# An antibody Fv against a Sphingomonas GFA family protein

The surface this antibody covers on its target, a GFA family protein from Sphingomonas, is a patchwork of strands, loops and short helical segments. All structures and binding effects described here are computed, and none has been measured.

Target sequence: MALHGSCHCSAVSFKAPAPEQITRCNCTYCDRVGALWAYCPPEDFTLLSEPAALLTYVPNEGSHYSCSTCGMVTHGRSPNCEDRDGEKMSYNVRMDVDFDRTAIHIIDLDGRHQW

Starting Fv: VH: QVQLVQSGAEVKKPGASVKVSCKASGYDISKLVINWVRQAPGQGLEWIGWIDPDDGRTKYNEKFKGRVTMTRDTSISTAYMELSRLRSDDTAVYYCATLIVKDERAEYYWGQGTLVTVSS VL: DIQMTQSPSSLSASVGDRVTITCKASQNINAILAWFQQKPGKAPKALIYSASRLESGVPSRFSGSGSGTDFTLTISSLQPEDFATYYCQQNRGYPPTFGQGTKLEIK

Computed backbone of the complex, before any changes:
């Protein structure tokens, strides 16, 4: 199964694995955008739009991408973590409005502070 | 290197259907989205739709909705486009194509084309 | 649908000439535009994506520019293998649409 993400105006679209786990972070960026994140290796993420469809925001070592037309935050690159997991693609599960996520547990992360 | 190889030319009568195949090699077809585009003789290019071979999802140009069906068989790395109720103005070369974006670079790959001729 | 209009529809030029082809979109497409070259009996070949980014393996004499609605493909010094038909394509919205083509012929 795949997740088919699209921004509201359809200028940015992508496909990625249907997630079994969703992460919600309360860091100051994620809390403002309201994204629901899933992750996959870069080889499992397929961007279906040309690079010019994207705006890039690099607040730290990772990158966040949004639609250059409608502004929706669609995906990002997470930096290589310690332990050699390598770079991961992050994708906003909200971008597939037809994906049923009601049975999937949302893991809340406290990126603003340590609970 | 991705390579898309299409089935051979077809001659059909009005009212018939045609099914064109597109086989991918050098890449896992389930990680592609296959677009279909046609070009009538002496004319420009027209997008028909796309299929995701992984789960079979499709998006069709409204002009073809109701007459086009896209399917796949991932076990042989092949996508299909079927156009029904053919008319003489459906005579065209039909192409499959895909876009691969990696490291902020985009690469387009096209099949060699399949001529479909619709005549009485 | 977003209409793409190319100019000119055809032109004749000599080897070594600088050639300019334009493409106008009926509405803003930002820079989400590709240029393709097509020779008779062959599939289109991408030259430029994202309005100005050169595809791998495409000679540097090809360049693209523009954003919004007005776009240009330039060949700085025409070579014999460049005689072909050129198409622009927008991919900002569905359906993706192509210009009607520009046929470049040898003088």
């Amino acid at each position: 199964m795949a997740l088919h993400g699209s921004c509201h105006c359809s200028a940015v679209s992508f496909k990625a694995p249907a997630p079994e786990q969703i992460t919600r972070c309360n860091c100051t960026y994620c809390d403002r955008v309201g994204a629901l994140w899933a992750y996959c290796p870069p080889e499992d993420f397929t961007l279906l739009s040309e690079p010019a469809a994207l705006l890039t925001y690099v607040p730290n070592e990772g990158s966040h991408y949004s639609c250059s037309t409608c502004g929706m935050v669609t995906h990002g690159r997470s930096p290589n973590c310690e332990d050699r997991d390598g770079e991961k693609m992050s994708y906003n599960v909200r971008m597939d409005v037809d994906f049923d996520r009601t049975a999937i547990h949302i893991i809340d992360l406290d990126g603003r502070h340590q609970w | 290197q991705v390579q898309l190889v299409q089935s051979g030319a077809e001659v059909k009568k009005p009212g018939a259907s045609v099914k064109v195949s597109c086989k991918a090699s050098g890449y896992d077809i389930s990680k592609l989205v296959i677009n279909w585009v046609r070009q009538a003789p002496g004319q420009g290019l027209e997008w028909i739709g796309w299929i995701d071979p992984d789960d079979g999802r499709t998006k069709y140009n409204e002009k073809f909705k109701g007459r086009v069906t896209m399917t796949r068989d991932t076990s042989i790395s092949t996508a299909y486009m079927e156009l029904s109720r053919l008319r003489s103005d459906d005579t065209a070369v039909y192409y499959c194509a895909t876009l691969i974006v990696k490291d902020e670079r985009a690469e387009y790959y096209w099949g060699q084309g399949t001529l479909v001729t619709v005549s009485s | 649908d977003i209409q793409m209009t190319q100019s000119p529809s055809s032109l004749s030029a000599s080897v070594g000439d600088r050639v300019t082809i334009t493409c106008k979109a009926s509405q803003n497409i930002n820079a989400i535009l590709a240029w393709f070259q097509q020779k008779p009996g062959k599939a289109p070949k991408a030259l430029i994506y994202s309005a100005s980014r050169l595809e791998s393996g495409v000679p540097s004499r090809f360049s693209g520019s523009g954003s919004g609605t007005d776009f240009t493909l330039t060949i700085s010094s025409l070579q014999p293998e460049d005689f072909a038909t050129y198409y622009c394509q927008q991919n900002r919205g569905y359906p993706p649409t192509f210009g009607q083509g520009t046929k470049l012929e040898i003088k």

Heavy and light chain residues carry the prefixes H: and L: and are numbered sequentially along each chain; target residues have no prefix. Each variant is compared with the template, the best design up to that point.

1. H:Val33Phe against the starting template: the predicted advantage in binding goes to the variant. Valine at this CDR-H1 position touches only Leu48, whereas phenylalanine also reaches His4, Lys15 and Thr46, and H:Trp50 now meets Leu48 too. The larger nonpolar side chain probably fills space that valine leaves open. The mutation is carried forward.

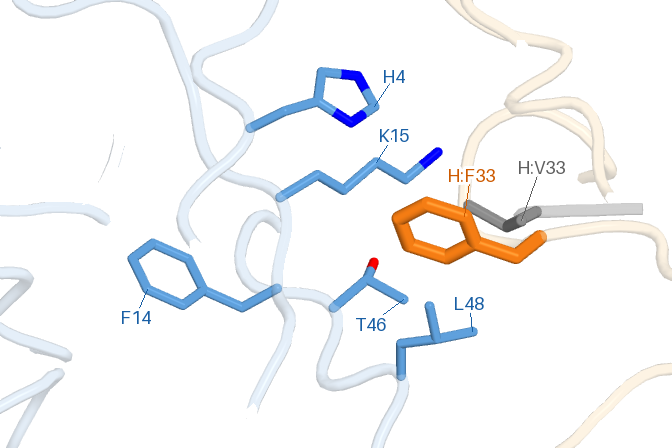
H:Val33Phe with His4, Lys15, Thr46 and Leu48; in all close-ups the old side chain is gray, the new one orange and the target's residues blue. In every panel, a dashed line is a polar contact in that particular model; some don't hold up in repeat predictions, and the text doesn't count them.

2. The L:Ser50Lys variant is predicted to bind far worse and is dropped. In CDR-L2, the serine lies against Ala52, hydrogen-bonds to that residue's backbone, and uses its own backbone to bond to Glu50. With lysine, no reliable binding arrangement emerges. Such a close approach to the target's main chain may leave no room for a long side chain.

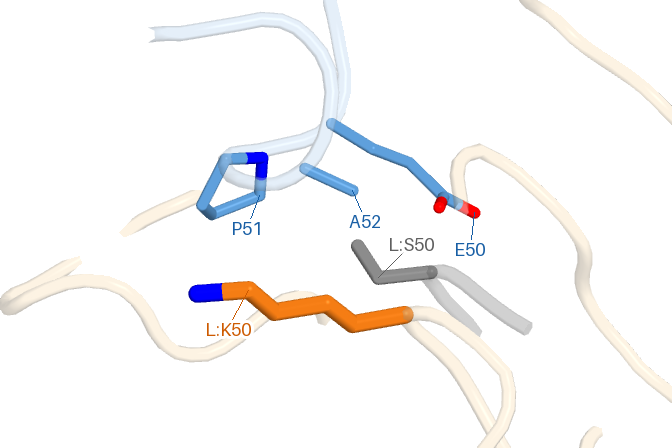
L:Ser50Lys with Glu50, Pro51 and Ala52.

3. Calculations indicate that H:Val101Ser favors complex formation. Valine in CDR-H3 rests against Leu47 and Pro51; serine keeps the Leu47 contact and adds a hydrogen bond to the backbone of Ser49. A small hydroxyl group seems to suit the exposed main chain of this loop. Elsewhere, Lys15 trades a hydrogen bond with the H:Leu32 backbone for a salt bridge with H:Asp54, and H:Trp50 leaves His4. This variant becomes the template.

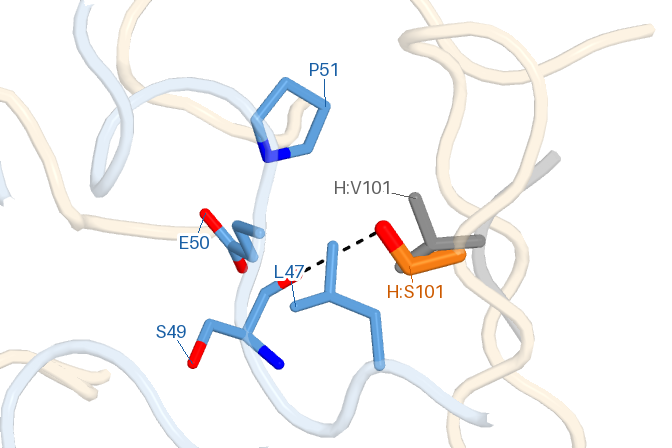
H:Val101Ser with Leu47, Ser49, Glu50 and Pro51.

4. Adding L:Ser50Asn is expected to make binding much weaker, so serine stays. Asparagine preserves the bonds to Glu50 and Ala52 and also touches Pro51, but L:Tyr49 loses its hold on that proline and the H:Asp54 salt bridge disappears. The contacts hardly account for so large a penalty. Taken with lysine, the result suggests a site too tight for anything much larger than serine.

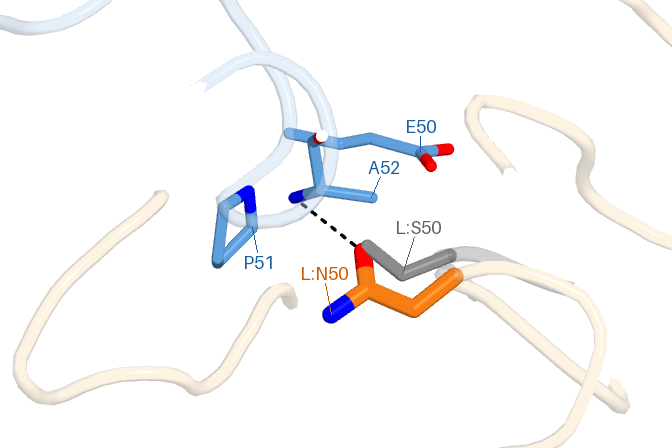
L:Ser50Asn with Glu50, Pro51 and Ala52.

5. When H:Tyr108Phe is modeled, the complex is destabilized. The CDR-H3 tyrosine lies against Glu50 and hydrogen-bonds to it, while phenylalanine makes no lasting contact with the target. Gains elsewhere, including a salt bridge from H:Arg57 to Asp96, do not compensate. Since the two side chains differ only by the hydroxyl, that group probably secures the ring beside the glutamate. Tyrosine is retained.

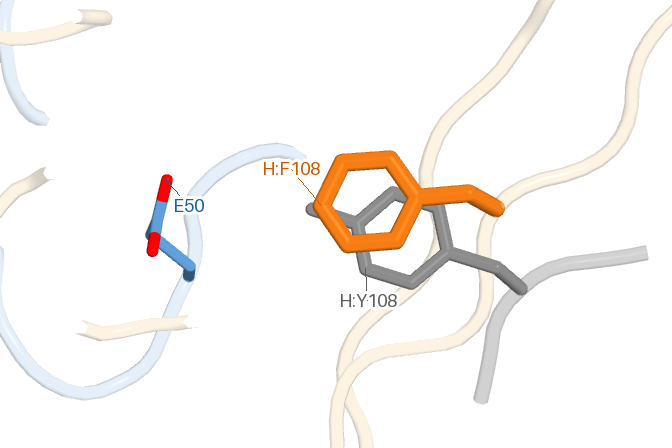
H:Tyr108Phe with Glu50.

6. H:Asp52Gly against the template: a large predicted advantage to the template, which stands. This CDR-H2 aspartate contacts and hydrogen-bonds to His4 and forms a salt bridge with Lys15, so a single side chain engages both strand residues. The glycine variant cannot be placed on the target with confidence. Loss of the carboxylate is the likely cause, although glycine may also loosen the loop.

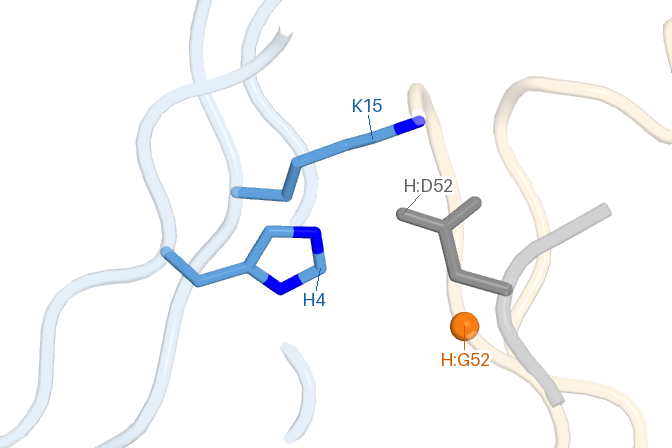
H:Asp52Gly with His4 and Lys15, the variant laid onto the template's pose.

7. The H:Asp103Tyr variant brings no clear gain or loss in predicted binding. The CDR-H3 aspartate forms a salt bridge with Arg77; tyrosine instead leans against that arginine and hydrogen-bonds to Glu87. One set of interactions appears to be worth about as much as the other, and the template is unchanged.

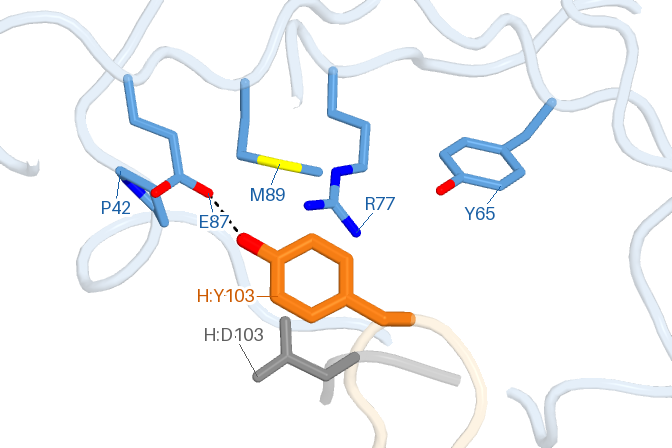
H:Asp103Tyr with Tyr65, Arg77 and Glu87.

8. According to the calculations, L:Arg92Asn disfavors complex formation. The CDR-L3 arginine only brushes Cys9, Ser10, Ala11 and Thr69. Asparagine makes a hydrogen bond to Thr69, but the bonds from L:Asn30 to Ser68 and from the H:Lys31 backbone to Thr46 are lost, as is the contact of H:Trp50 with Leu48. The local gain may come at the price of a poorer fit elsewhere. Arginine stays.

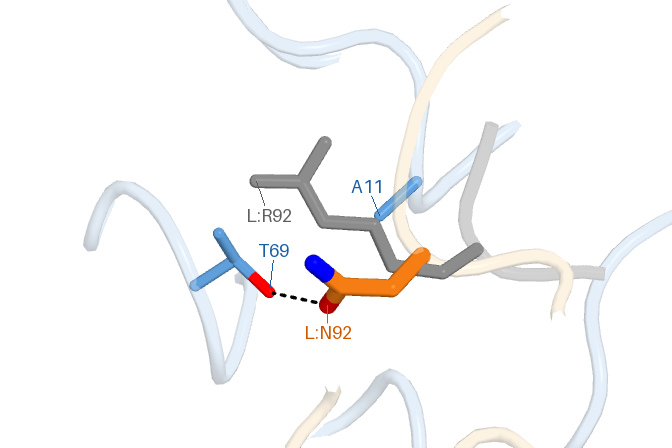
L:Arg92Asn with Ala11 and Thr69.

9. Introducing H:Ser101Gly should weaken binding, according to the model. Glycine makes a main-chain hydrogen bond with Leu47 but gives up serine's packing there and its bond to the Ser49 backbone. H:Tyr108 also ceases to lie against Glu50. With both valine and glycine faring worse, the merit of serine seems to be its hydroxyl rather than smallness alone, and it is kept.

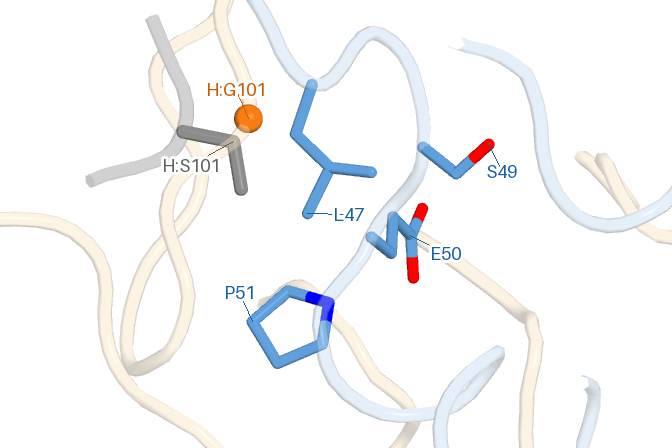
H:Ser101Gly with Leu47, Ser49, Glu50 and Pro51.

10. Modeling H:Arg105Met leaves the stability of the complex essentially unaffected. Either side chain at this CDR-H3 position merely grazes Pro51, and no other contact changes. The positive charge apparently contributes little here, and the template keeps its arginine.

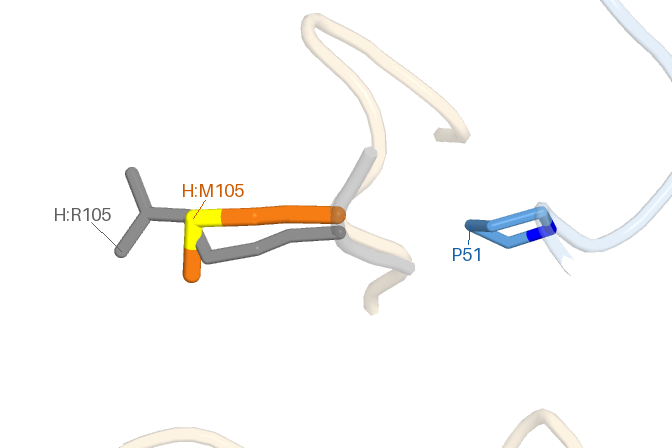
H:Arg105Met with Pro51.

11. L:Tyr49Arg against the template: predicted binding favors the template by a wide margin. The tyrosine belongs to the framework, yet it rests on Pro51 in a helical segment of the target. With arginine, the model finds no dependable pose. An aromatic face is a good partner for a proline ring, and a flexible, charged side chain is probably a poor substitute. The mutation is discarded.

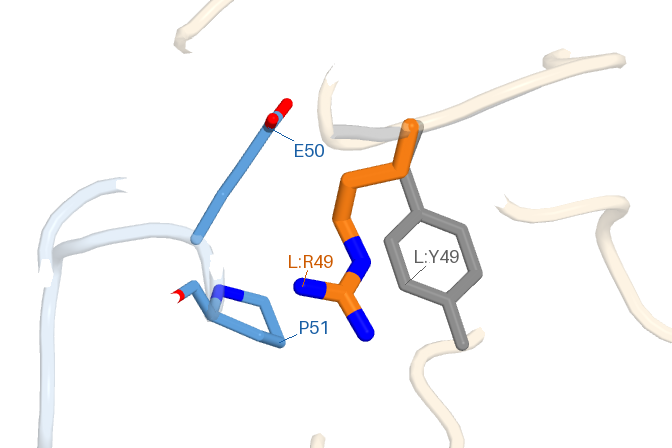
L:Tyr49Arg with Glu50 and Pro51, the variant laid onto the template's pose.

12. The H:Ala106Leu variant is set aside, with far poorer predicted binding. Alanine in CDR-H3 makes only a glancing contact with Pro51. Leucine presses against Glu50, while the hydrogen bonds from H:Tyr108 to Glu50 and from H:Ser101 to Ser49 both vanish, along with the H:Asp54 salt bridge. The added bulk seems to crowd a polar site and push useful partners away.

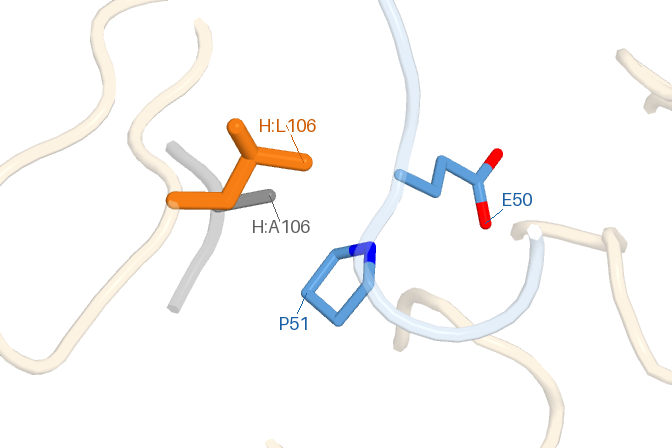
H:Ala106Leu with Glu50 and Pro51.

13. Calculations indicate that L:Tyr94Met works against complex formation. The CDR-L3 tyrosine sits against Ser10, whereas methionine finds no steady partner. L:Arg92 settles onto Thr69, but H:Trp50 loses Leu48. A broad, rigid ring may cover this target loop better than a flexible chain does, and tyrosine remains.

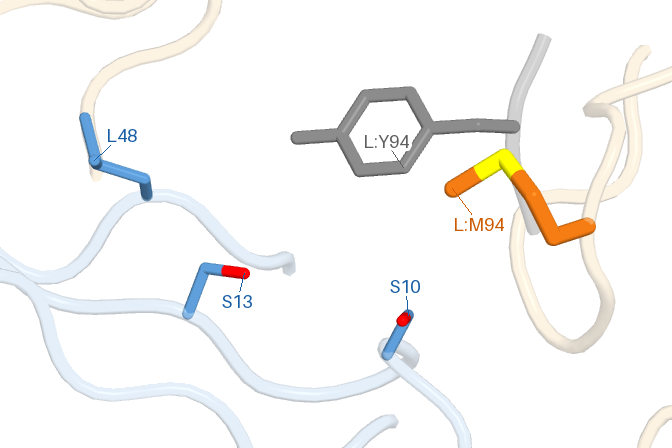
L:Tyr94Met with Ser10, Ser13 and Leu48.

14. With L:Arg92Asp, binding is expected to be weaker. Like asparagine, aspartate hydrogen-bonds to Thr69 while L:Asn30 loses its bond to Ser68 and H:Lys31 its bond to Thr46. Because the neutral and acidic replacements behave alike, negative charge alone is unlikely to be the cause. Arginine's length or positive charge may matter more than its light contacts suggest, and it is retained.

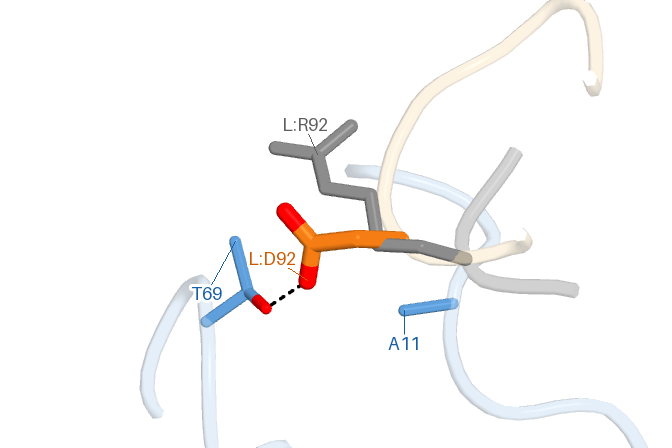
L:Arg92Asp with Ala11 and Thr69.

15. When H:Phe33Met is modeled, the complex is about as stable as before. Of phenylalanine's partners, His4, Lys15, Thr46 and Leu48, methionine keeps only Leu48. Neighboring contacts rearrange, with H:Trp50 moving from Leu48 to His4 and H:Asp54 from Lys15 to Met1. The position therefore seems to need a nonpolar side chain longer than valine, though not necessarily an aromatic one. Phenylalanine stays in the template.

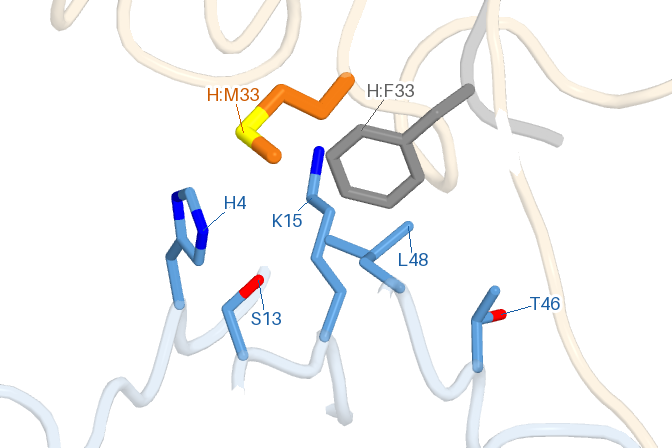
H:Phe33Met with His4, Lys15, Thr46 and Leu48.

16. H:Arg57Tyr against the template: the variant has the edge in predicted binding and becomes the new template. Both side chains at this CDR-H2 position lie against His4, and with tyrosine present, H:Asp55 gains a hydrogen bond to the backbone of Ala2. An aromatic ring may make a better neighbor for histidine and help settle the loop, although the contacts change too little to be sure.

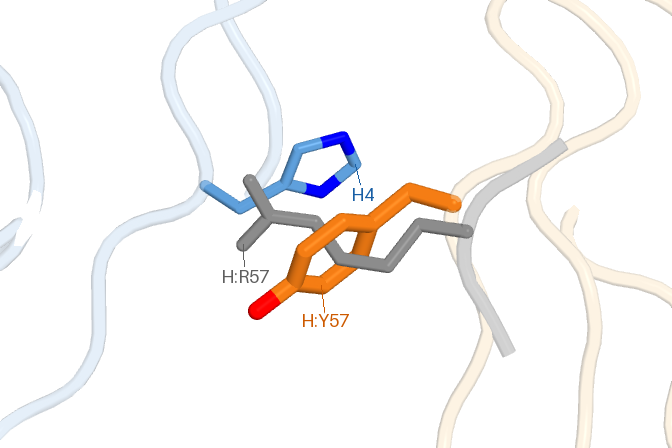
H:Arg57Tyr with His4.

17. The L:Ile32Ala variant is predicted to bind much worse and is not kept. Isoleucine in CDR-L1 covers Ala52 and Ala53, while alanine scarcely reaches Glu50. A new hydrogen bond from L:Asn91 to Glu50 does not make up the difference, and the H:Asp54 salt bridge is lost. Because the target offers only methyl side chains here, the binder probably has to supply the nonpolar bulk.

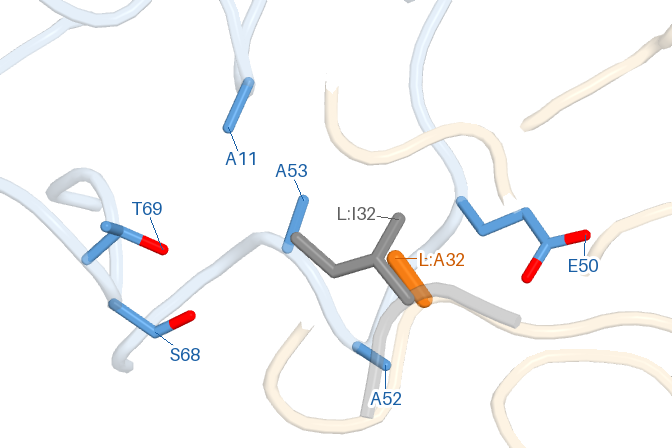
L:Ile32Ala with Glu50, Ala52 and Ala53.

The best design overall is variant 16, which combines H:Val33Phe, H:Val101Ser and H:Arg57Tyr. It is predicted to bind far better than the starting Fv, and its interface is modeled with confidence.

Final Fv: VH: QVQLVQSGAEVKKPGASVKVSCKASGYDISKLFINWVRQAPGQGLEWIGWIDPDDGYTKYNEKFKGRVTMTRDTSISTAYMELSRLRSDDTAVYYCATLISKDERAEYYWGQGTLVTVSS VL: DIQMTQSPSSLSASVGDRVTITCKASQNINAILAWFQQKPGKAPKALIYSASRLESGVPSRFSGSGSGTDFTLTISSLQPEDFATYYCQQNRGYPPTFGQGTKLEIK

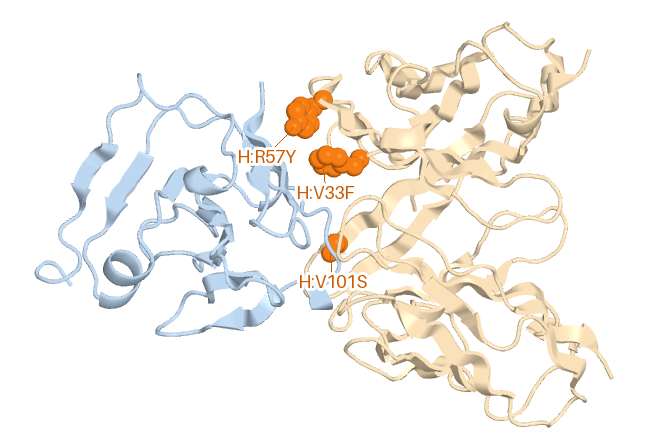
The whole final complex, with the target pale blue, the binder pale orange and the side chains that differ from the start as orange spheres.

The predictions favor a binder that holds two main regions of this target. Around His4, Lys15 and Leu48, they favor aspartate at H:52, a large nonpolar side chain such as phenylalanine or methionine at H:33, and tyrosine over arginine at H:57. Along the stretch from Ser49 to Ala53, they favor hydroxyl groups at H:101 and H:108, an aromatic ring at L:49, a small serine at L:50 and the nonpolar bulk of isoleucine at L:32. Beside the Ser10 and Thr69 loops, tyrosine at L:94 and arginine at L:92 are preferred, while H:103 and H:105 tolerate the replacements tried.

The changes to avoid, by the same predictions, are added bulk at L:50 or H:106, arginine at L:49, short polar side chains at L:92, and removal of the groups that engage the target at H:52, H:101, H:108, L:32 and L:94. A new contact tends not to help when it displaces established ones.